# Shaping a minibinder to an ACB domain

The target is an ACB domain-containing protein from Vitis.

Target sequence: MVEYLEGEVKVKIGIAILNHRYSIEMGLKEEFEEYAEKAKTLPENTTNENKLILYGLYKQATVGNVNTSRPGMFNMRDRAKWDAWKAVEGKSTEEAMNDYITKVKQLLEEAAAAAA

Starting binder: SNDDDDDDEDANELIGLRDSKAQEEQRGPLSAADRARLEMDLQLIDDLIDEAKRLLKKAPKSDKKKRKLYKSQLKFLRAARKRVKAKLQ

In silico complex, binder last:
């Protein structure tokens, strides 16, 4: 879109696009951090499957693609975490943050409904 | 309080799976998707810098208002470029 523009209009619109992307990125990061804090309030009966899904998305959002070797059989806890992280390999930081937020919201809503 | 830090440092450590220190030390390379997005942003920024330079070169030296605007736009774009390049490291 911007490449079809010239002169002052091109620069003005291009800067507006960059500002908008930055504003969205910062808002998403803030929301992600908010829901990471809220995830700590999930009840202890939250399934291990769901905890691992959150772990994998969190790692993808904060570190990126899995960058370590799969842990050995004597480290089954670490293997499960690594496998969960590997399962989301390739997601962009924004995708991982959005998916994490969505999953935490769902789990919190389910927990609230079960308590009612 | 002794074990709350484990869960608190990484929202996903609800089953005792902790590695938050290792995560910070093992900040890995960008995903392919993240790199592609940053490279597209860098290309856009470089294109806008070139255009703003052309505008500044063409602006009459007597037009202080336009020249101030273009210099301000260049300052913004160069700062944005620096941020994107830092993330690509």
């Amino acid at each position: 879109m911007v490449e079809y523009l010239e002169g002052e209009v091109k620069v003005k619109i291009g800067i507006a696009i960059l500002n908008h992307r930055y504003s969205i990125e910062m808002g998403l990061k803030e929301e992600f951090e908010e829901y990471a804090e809220k995830a700590k309030t999930l009840p202890e009966n939250t399934t291990n499957e769901n905890k691992l899904i959150l772990y994998g998305l969190y790692k993808q959002a904060t570190v990126g693609n899995v960058n370590t070797s799969r842990p050995g059989m004597f480290n089954m806890r670490d293997r499960a975490k690594w496998d969960a992280w590997k399962a989301v390999e390739g997601k962009s930081t924004e995708e991982a943050m959005n998916d994490y937020i969505t999953k935490v919201k769902q789990l919190l809503e389910e927990a609230a409904a079960a308590a009612a | 309080s002794n074990d709350d830090d484990d869960d608190d440092e990484d929202a996903n450590e609800l089953i005792g799976l902790r590695d938050s220190k290792a995560q910070e030390e093992q900040r890995g390379p960008l995903s392919a998707a993240d790199r592609a997005r940053l490279e597209m942003d860098l290309q856009l920024i470089d294109d806008l810098i070139d255009e703003a330079k052309r505008l500044l070169k063409k602006a009459p030296k007597s037009d202080k208002k336009k020249r101030k605007l273009y210099k301000s736009q260049l300052k913004f774009l160069r700062a944005a470029r620096k941020r994107v390049k830092a993330k690509l490291q």

All structures and binding effects described here are computed, and however plausible they seem, none has been measured.

## The binder's first long loop

Candidate 1 makes p.Glu13Arg + p.Leu17Phe in the starting binder, our first parent. Glu13 forms a salt bridge with target Lys81, while Leu17 has no stable contact. Predicted binding is essentially unchanged, so the parent stays. Phe17 rests against target Lys40, but Arg13 finds no partner, and binder Asp19 loses its salt bridge to target Lys59. Gain and loss may cancel.

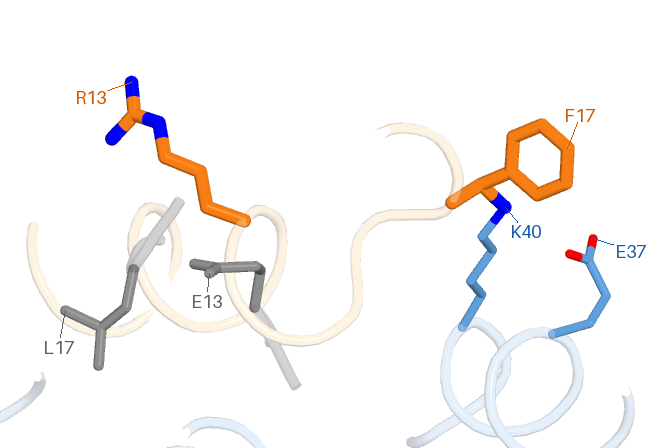
Binder swaps p.Glu13Arg + p.Leu17Phe near target Glu37 and Lys40, with old side chains in gray, new ones in orange and target residues in blue. These views use one predicted model apiece and draw its polar contacts as dashes; the text counts only contacts that most of the models share.

Candidate 2 is p.Asn12Leu + p.Ile15Asn + p.Glu24Ala. Of the old residues, only Ile15 reaches the target, grazing Lys51. The set is predicted to be tolerated, without benefit, and is not kept. Leu12 brushes target Asn48 and Lys51, Ala24 brushes target Thr62, and Asn15 has no lasting contact. Such glancing encounters probably bury little surface.

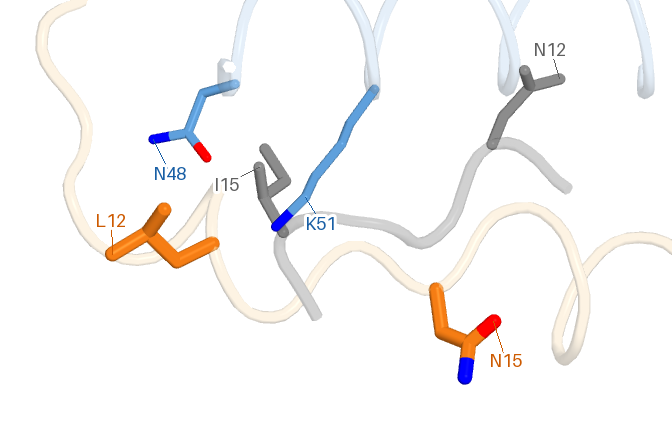
Binder swaps p.Asn12Leu + p.Ile15Asn with target Asn48 and Lys51.

In candidate 3, p.Asn12Leu + p.Gln23Ala replaces the unengaged Asn12 and a glutamine in helix 2 that just reaches target Lys59. Predicted affinity is about the same, and the parent remains. Leu12 lies against target Lys51, whose hydrocarbon stem can accommodate a nonpolar neighbor. Ala23 is unpartnered, however, and binder Ala52 leaves target Val11, perhaps offsetting any gain.

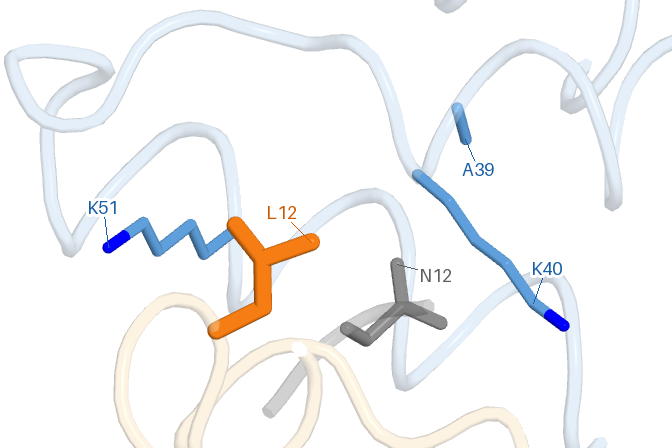
Binder swap p.Asn12Leu with target Ala39, Lys40 and Lys51.

## The helical face and its flanking loop

Candidate 4 combines p.Leu14Ser + p.Leu48Ile + p.Gln73Ile. On the target, loop residue Leu14 touches Lys51, Leu48 in helix 3 covers Lys10 and Gly14, and Gln73 in helix 4 meets Val11 and Ile15. The candidate is predicted to bind about as tightly as the parent, which stays. Ser14 and Ile73 keep their predecessors' partners, while Ile48 trades target Lys10 for Val11. Similar coverage may explain the tie, even though binder Asp47 loses its salt bridge to target Lys10.

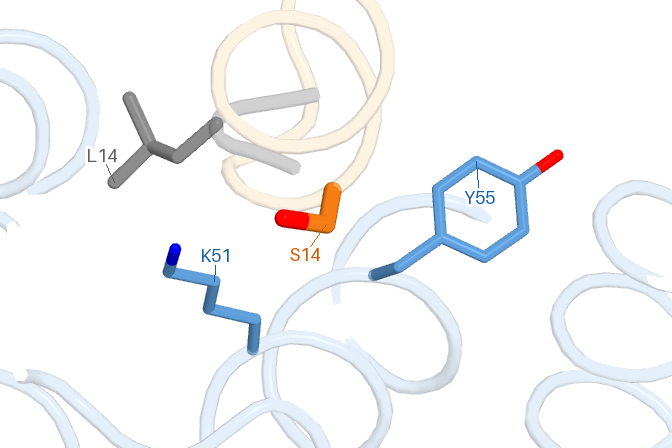
Binder swap p.Leu14Ser with target Lys51 and Tyr55.

Candidate 5 carries p.Asp34Leu + p.Tyr70Ser. Asp34, early in helix 3, sits against target Ser92 and hydrogen-bonds to target Thr93, including its backbone. Tyr70, in helix 4, both leans on and hydrogen-bonds to target Glu8. Predicted binding is reduced, and the pair is dropped. Neither replacement holds a contact, and the binder shifts toward target Tyr4. Leucine's side chain cannot hydrogen-bond and serine lacks tyrosine's reach, so either swap could be responsible.

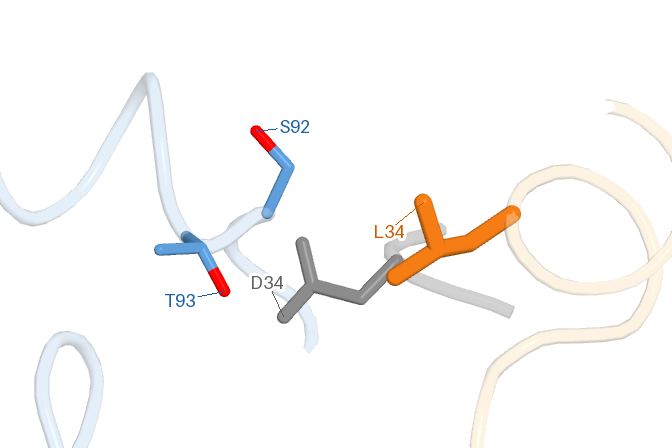
Binder swap p.Asp34Leu with target Ser92 and Thr93.

Candidate 6, p.Asn12Ala + p.Arg18Pro, alters two loop residues with no regular target partner. The swaps are predicted to be tolerated but bring no advantage, so they are left behind. Ala12 stays free and Pro18 skims target Tyr58. The loop gains contacts with target Arg77 and Leu52 while losing its salt bridge to target Lys59, suggesting that it has several comparable arrangements.

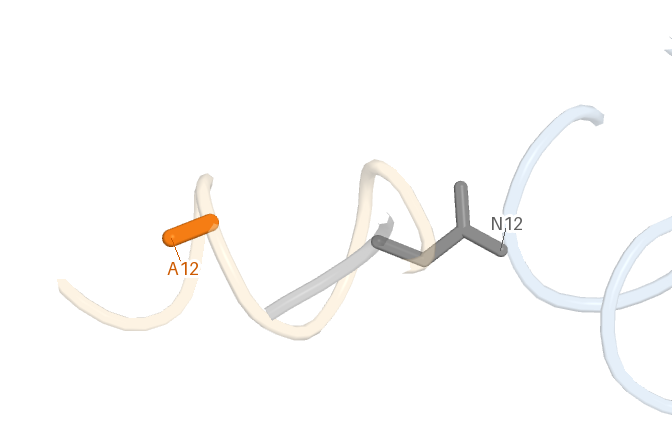
Binder swap p.Asn12Ala, with no target residue near enough to draw.

Candidate 7 introduces p.Ala11Phe + p.Ile45Phe. Ala11 is an unengaged loop residue, and Ile45 in helix 3 rests on target Leu18. This candidate is predicted to bind more weakly and is discarded. Phe11 reaches target Lys40, Leu42 and Lys51, and Phe45 still meets target Leu18. The contacts do not explain the loss, a reminder that touching more need not mean fitting better.

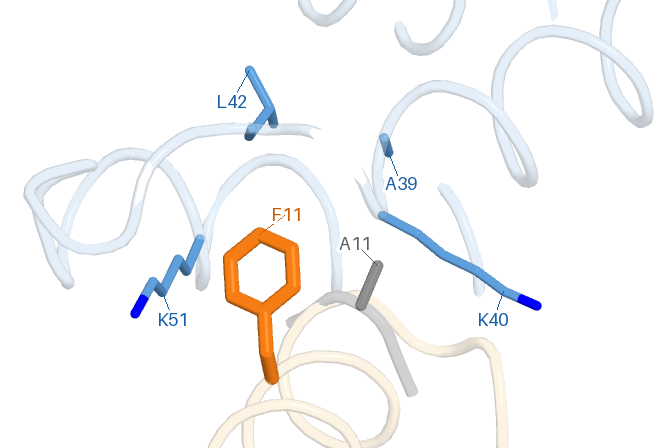
Binder swap p.Ala11Phe with target Ala39, Lys40, Leu42 and Lys51.

Candidate 8 shortens two helix 4 side chains through p.Lys66Ala + p.Gln73Ser. Lys66 forms a salt bridge with target Glu8, and Gln73 lies over target Val11 and Ile15. Predicted affinity is higher, making this the new parent. Ala66 has no partner, and Ser73 only grazes the two nonpolar residues. Elsewhere, binder Leu55 and Pro60 gain target Tyr4, and binder Pro29 gains target Asn65. Smaller side chains may let the binder settle differently, though neither swap is isolated.

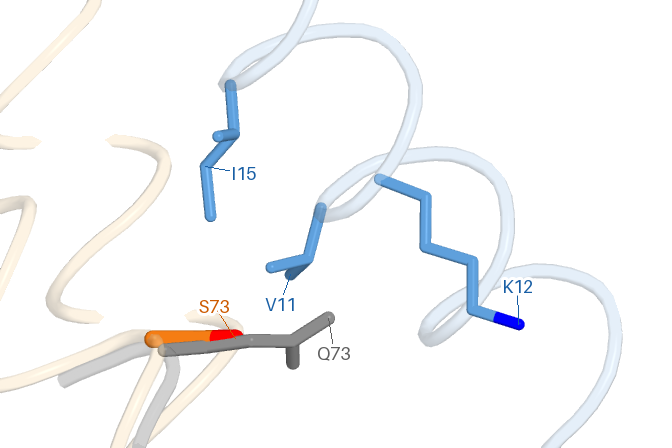
Binder swap p.Gln73Ser with target Val11, Lys12 and Ile15.

## Helix 3 and its neighbors

Candidate 9 is p.Glu51Ala + p.Leu55Lys, both in helix 3. Glu51 lies against target Gly7 and Val11, and Leu55 against target Tyr4 and Gly7. The pair is predicted to be severely damaging and is rejected. No reliable binding arrangement emerges, so new contacts cannot be read. Plausibly, alanine leaves a gap while lysine puts charge where leucine offers nonpolar packing.

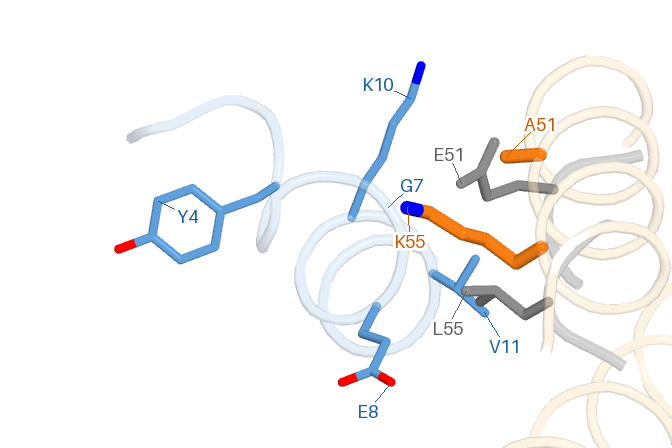
Binder swaps p.Glu51Ala + p.Leu55Lys with target Tyr4, Gly7, Glu8, Lys10 and Val11.

Candidate 10 makes p.Gly28Val + p.Glu51Gln. Loop residue Gly28 shares a backbone hydrogen bond with target Val63, and Glu51 again starts against target Gly7 and Val11. Predicted binding is sharply reduced, so the parent stands. The binder's placement becomes uncertain. Both replacements of Glu51 remove a negative charge near target Lys10, which may matter, but valine could also disfavor a backbone shape that glycine allows.

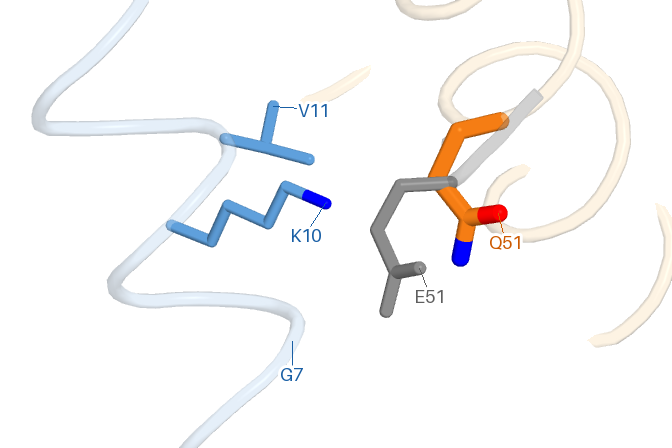
Binder swap p.Glu51Gln, overlaid on the parent's pose, with target Gly7, Lys10 and Val11.

In candidate 11, p.Asp47His + p.Leu55Val alters the aspartate paired with target Lys10 and the leucine covering target Tyr4 and Gly7. Predicted affinity is lower, and neither swap is retained. Val55 keeps both partners, but His47 has none, and binder Leu48 also loses target Lys10. The missing salt bridge is a likely cost, although candidate 4 absorbs that loss. Valine's poorer fit to a helical backbone may contribute.

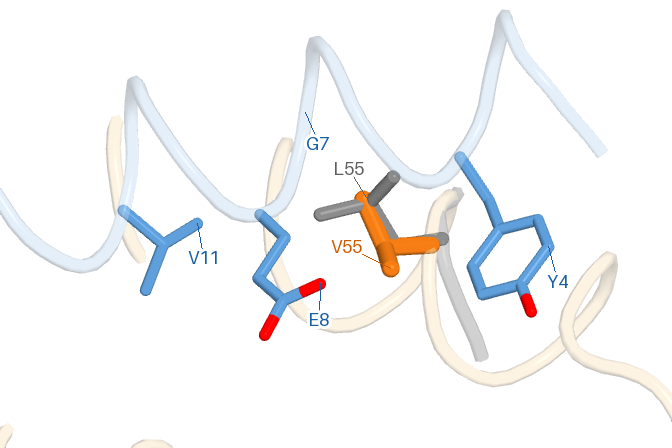
Binder swap p.Leu55Val with target Tyr4, Gly7, Glu8 and Val11.

Candidate 12 pairs p.Asp41Ser + p.Ala59Phe. Asp41 in helix 3 forms a salt bridge with target Arg21, while loop residue Ala59 lightly touches target Tyr4. The result is predicted to bind far more weakly and is set aside. It has no dependable modelled position. Serine cannot supply the charge that complements arginine, and phenylalanine may crowd the interface edge; the two effects cannot be separated.

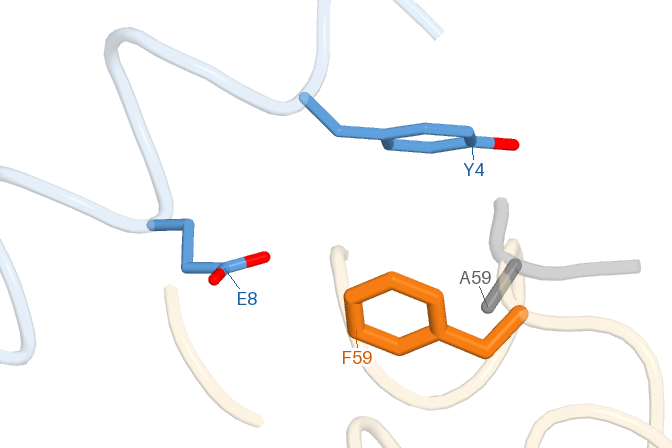
Binder swap p.Ala59Phe, overlaid on the parent's pose, with target Tyr4 and Glu8.

Candidate 13 carries p.Leu48Phe + p.Phe76Met. Leu48 covers target Lys10 and Gly14, and Phe76 in helix 4 spans target Ile15, Leu18 and Asn19. Predicted affinity is much lower, leaving the parent in place. The complex cannot be modelled with confidence. Since isoleucine is tolerated at position 48, a ring may simply be too large there. Alternatively, flexible methionine may be a poor substitute for Phe76's broad face.

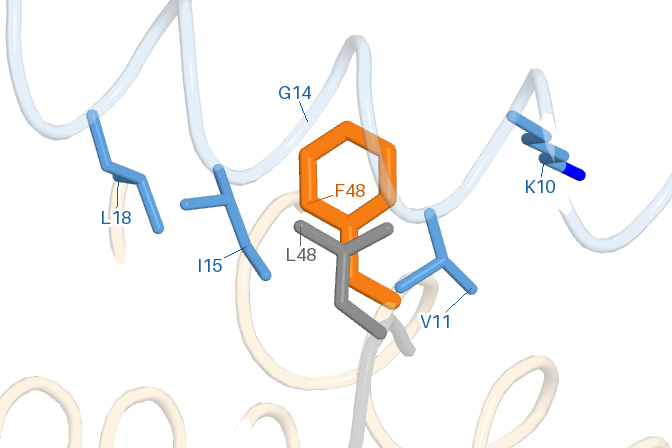
Binder swap p.Leu48Phe with target Lys10, Val11, Gly14, Ile15 and Leu18.

## Around target Ile15 and Leu18, and along the loops

Candidate 14 is p.Asp7Pro + p.Leu77Phe. Asp7 in helix 1 has no stable contact, and Leu77 in helix 4 touches target Ile15. Predicted binding is about level with the parent, which is kept. Pro7 remains unengaged, while Phe77 spreads across target Val11, Ile15 and Leu18. However, binder Leu44 loses target Leu18, and binder Leu55 and Pro60 lose target Tyr4, so packing may merely be redistributed.

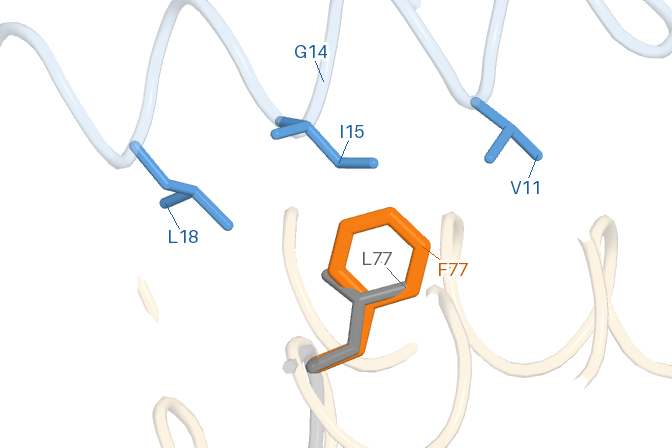
Binder swap p.Leu77Phe with target Val11, Gly14, Ile15 and Leu18.

Candidate 15 introduces p.Pro29Lys + p.Leu44Phe. Loop residue Pro29 rests on target Asn65 and shares a backbone hydrogen bond with it; Leu44 in helix 3 touches target Leu18. The pair is predicted to be advantageous and becomes the parent. Lys29 preserves the backbone bond, and Phe44 covers target Gly14, Ile17 and Leu18. Wider nonpolar burial is a plausible cause, but the loop also changes: binder Arg27 gains a backbone hydrogen bond to target Asn67 as binder Gly28 releases target Val63.

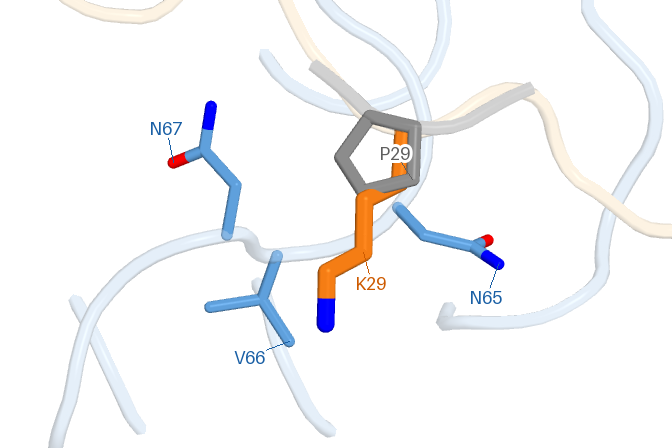
Binder swap p.Pro29Lys with target Asn65, Val66 and Asn67.

Candidate 16 combines p.Asn12Leu + p.Ile15His + p.Glu25Lys. In this parent, Asn12 grazes target Lys40, Ile15 lies against target Ala39 and Lys51, and binder Glu25 in helix 2 is unpartnered. The candidate is predicted to bind more tightly and takes over as parent. His15 meets target Lys40 and forms a backbone hydrogen bond with target Tyr100, Leu12 brushes target Lys81, and Lys25 stays free. Binder Gln23 also gains a hydrogen bond to target Asp78. Better seating of this stretch may be responsible, with no single swap singled out.

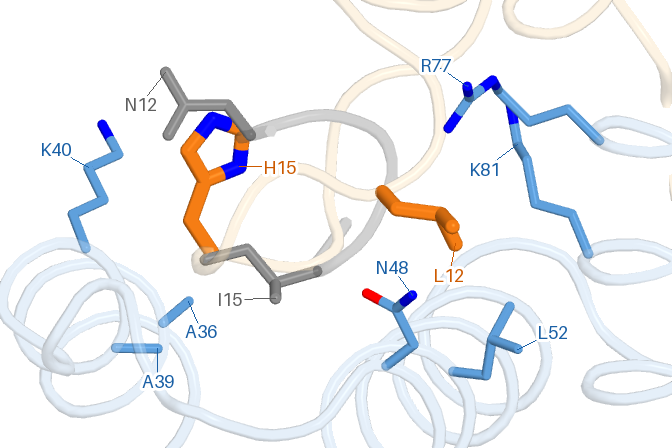
Binder swaps p.Asn12Leu + p.Ile15His with target residues including Ala39, Lys40 and Lys81.

Candidate 17 makes p.Ala33Pro + p.Leu77Phe. Ala33, early in helix 3, rests on target Ser92, and Leu77 on target Ile15. Predicted binding is improved, and both swaps are carried forward. Pro33 keeps target Ser92, binder Ser31 gains a hydrogen bond to the backbone of target Lys91, and Phe77 covers target Val11, Ile15 and Leu18. Proline may steady the start of the helix. Because the same Phe77 contacts accompany no gain in candidate 14, any benefit from the ring probably depends on context.

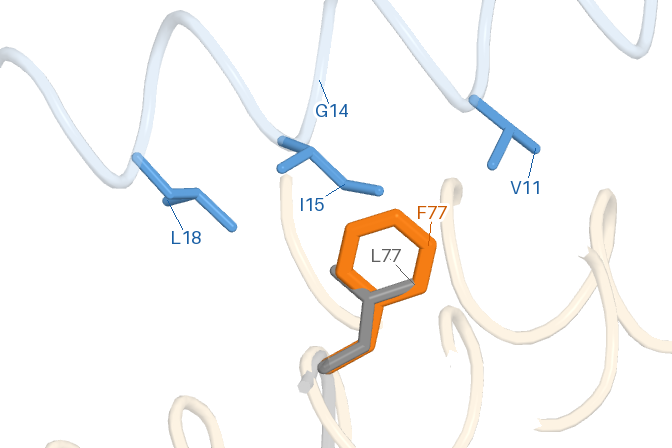
Binder swap p.Leu77Phe with target Val11, Gly14, Ile15 and Leu18.

## The complete interface

Candidate 17 is the best design overall, accumulating the swaps of candidates 8, 15, 16 and 17. Its interface is modelled confidently, and its predicted affinity is far higher than the starting binder's.

Final binder: SNDDDDDDEDALELHGLRDSKAQEKQRGKLSAPDRARLEMDLQFIDDLIDEAKRLLKKAPKSDKKARKLYKSSLKFFRAARKRVKAKLQ

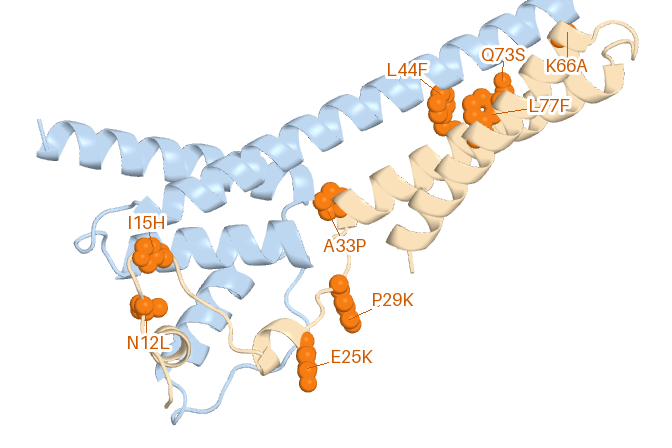
The final complex, with the target in pale blue, the binder in pale orange and side chains that differ from the start as orange spheres.

The predictions favor nonpolar coverage of target Val11, Gly14, Ile15, Ile17 and Leu18. The binder supplies this with phenylalanines at 44, 76 and 77 and aliphatic side chains at 45 and 48, while Leu55 covers target Gly7. Small residues suit binder positions 66 and 73, at least together.

Around this core, the predictions favor keeping polar partners: binder Asp34 for target Thr93, Asp41 for target Arg21, Tyr70 for target Glu8, and Glu51 beside target Lys10. Binder Lys87 pairs with target Glu25. In the loops, binder Asp19 engages target Tyr55, Lys59 and Lys81, and the backbone at binder positions 27 and 29 holds target Asn67 and Asn65.

The predictions argue against stripping the acids from binder positions 34, 41, 47 and 51, replacing Leu55 or Phe76, or adding rings indiscriminately at 11, 45, 48 and 59. Each warning comes from paired swaps, so blame on any one position remains tentative.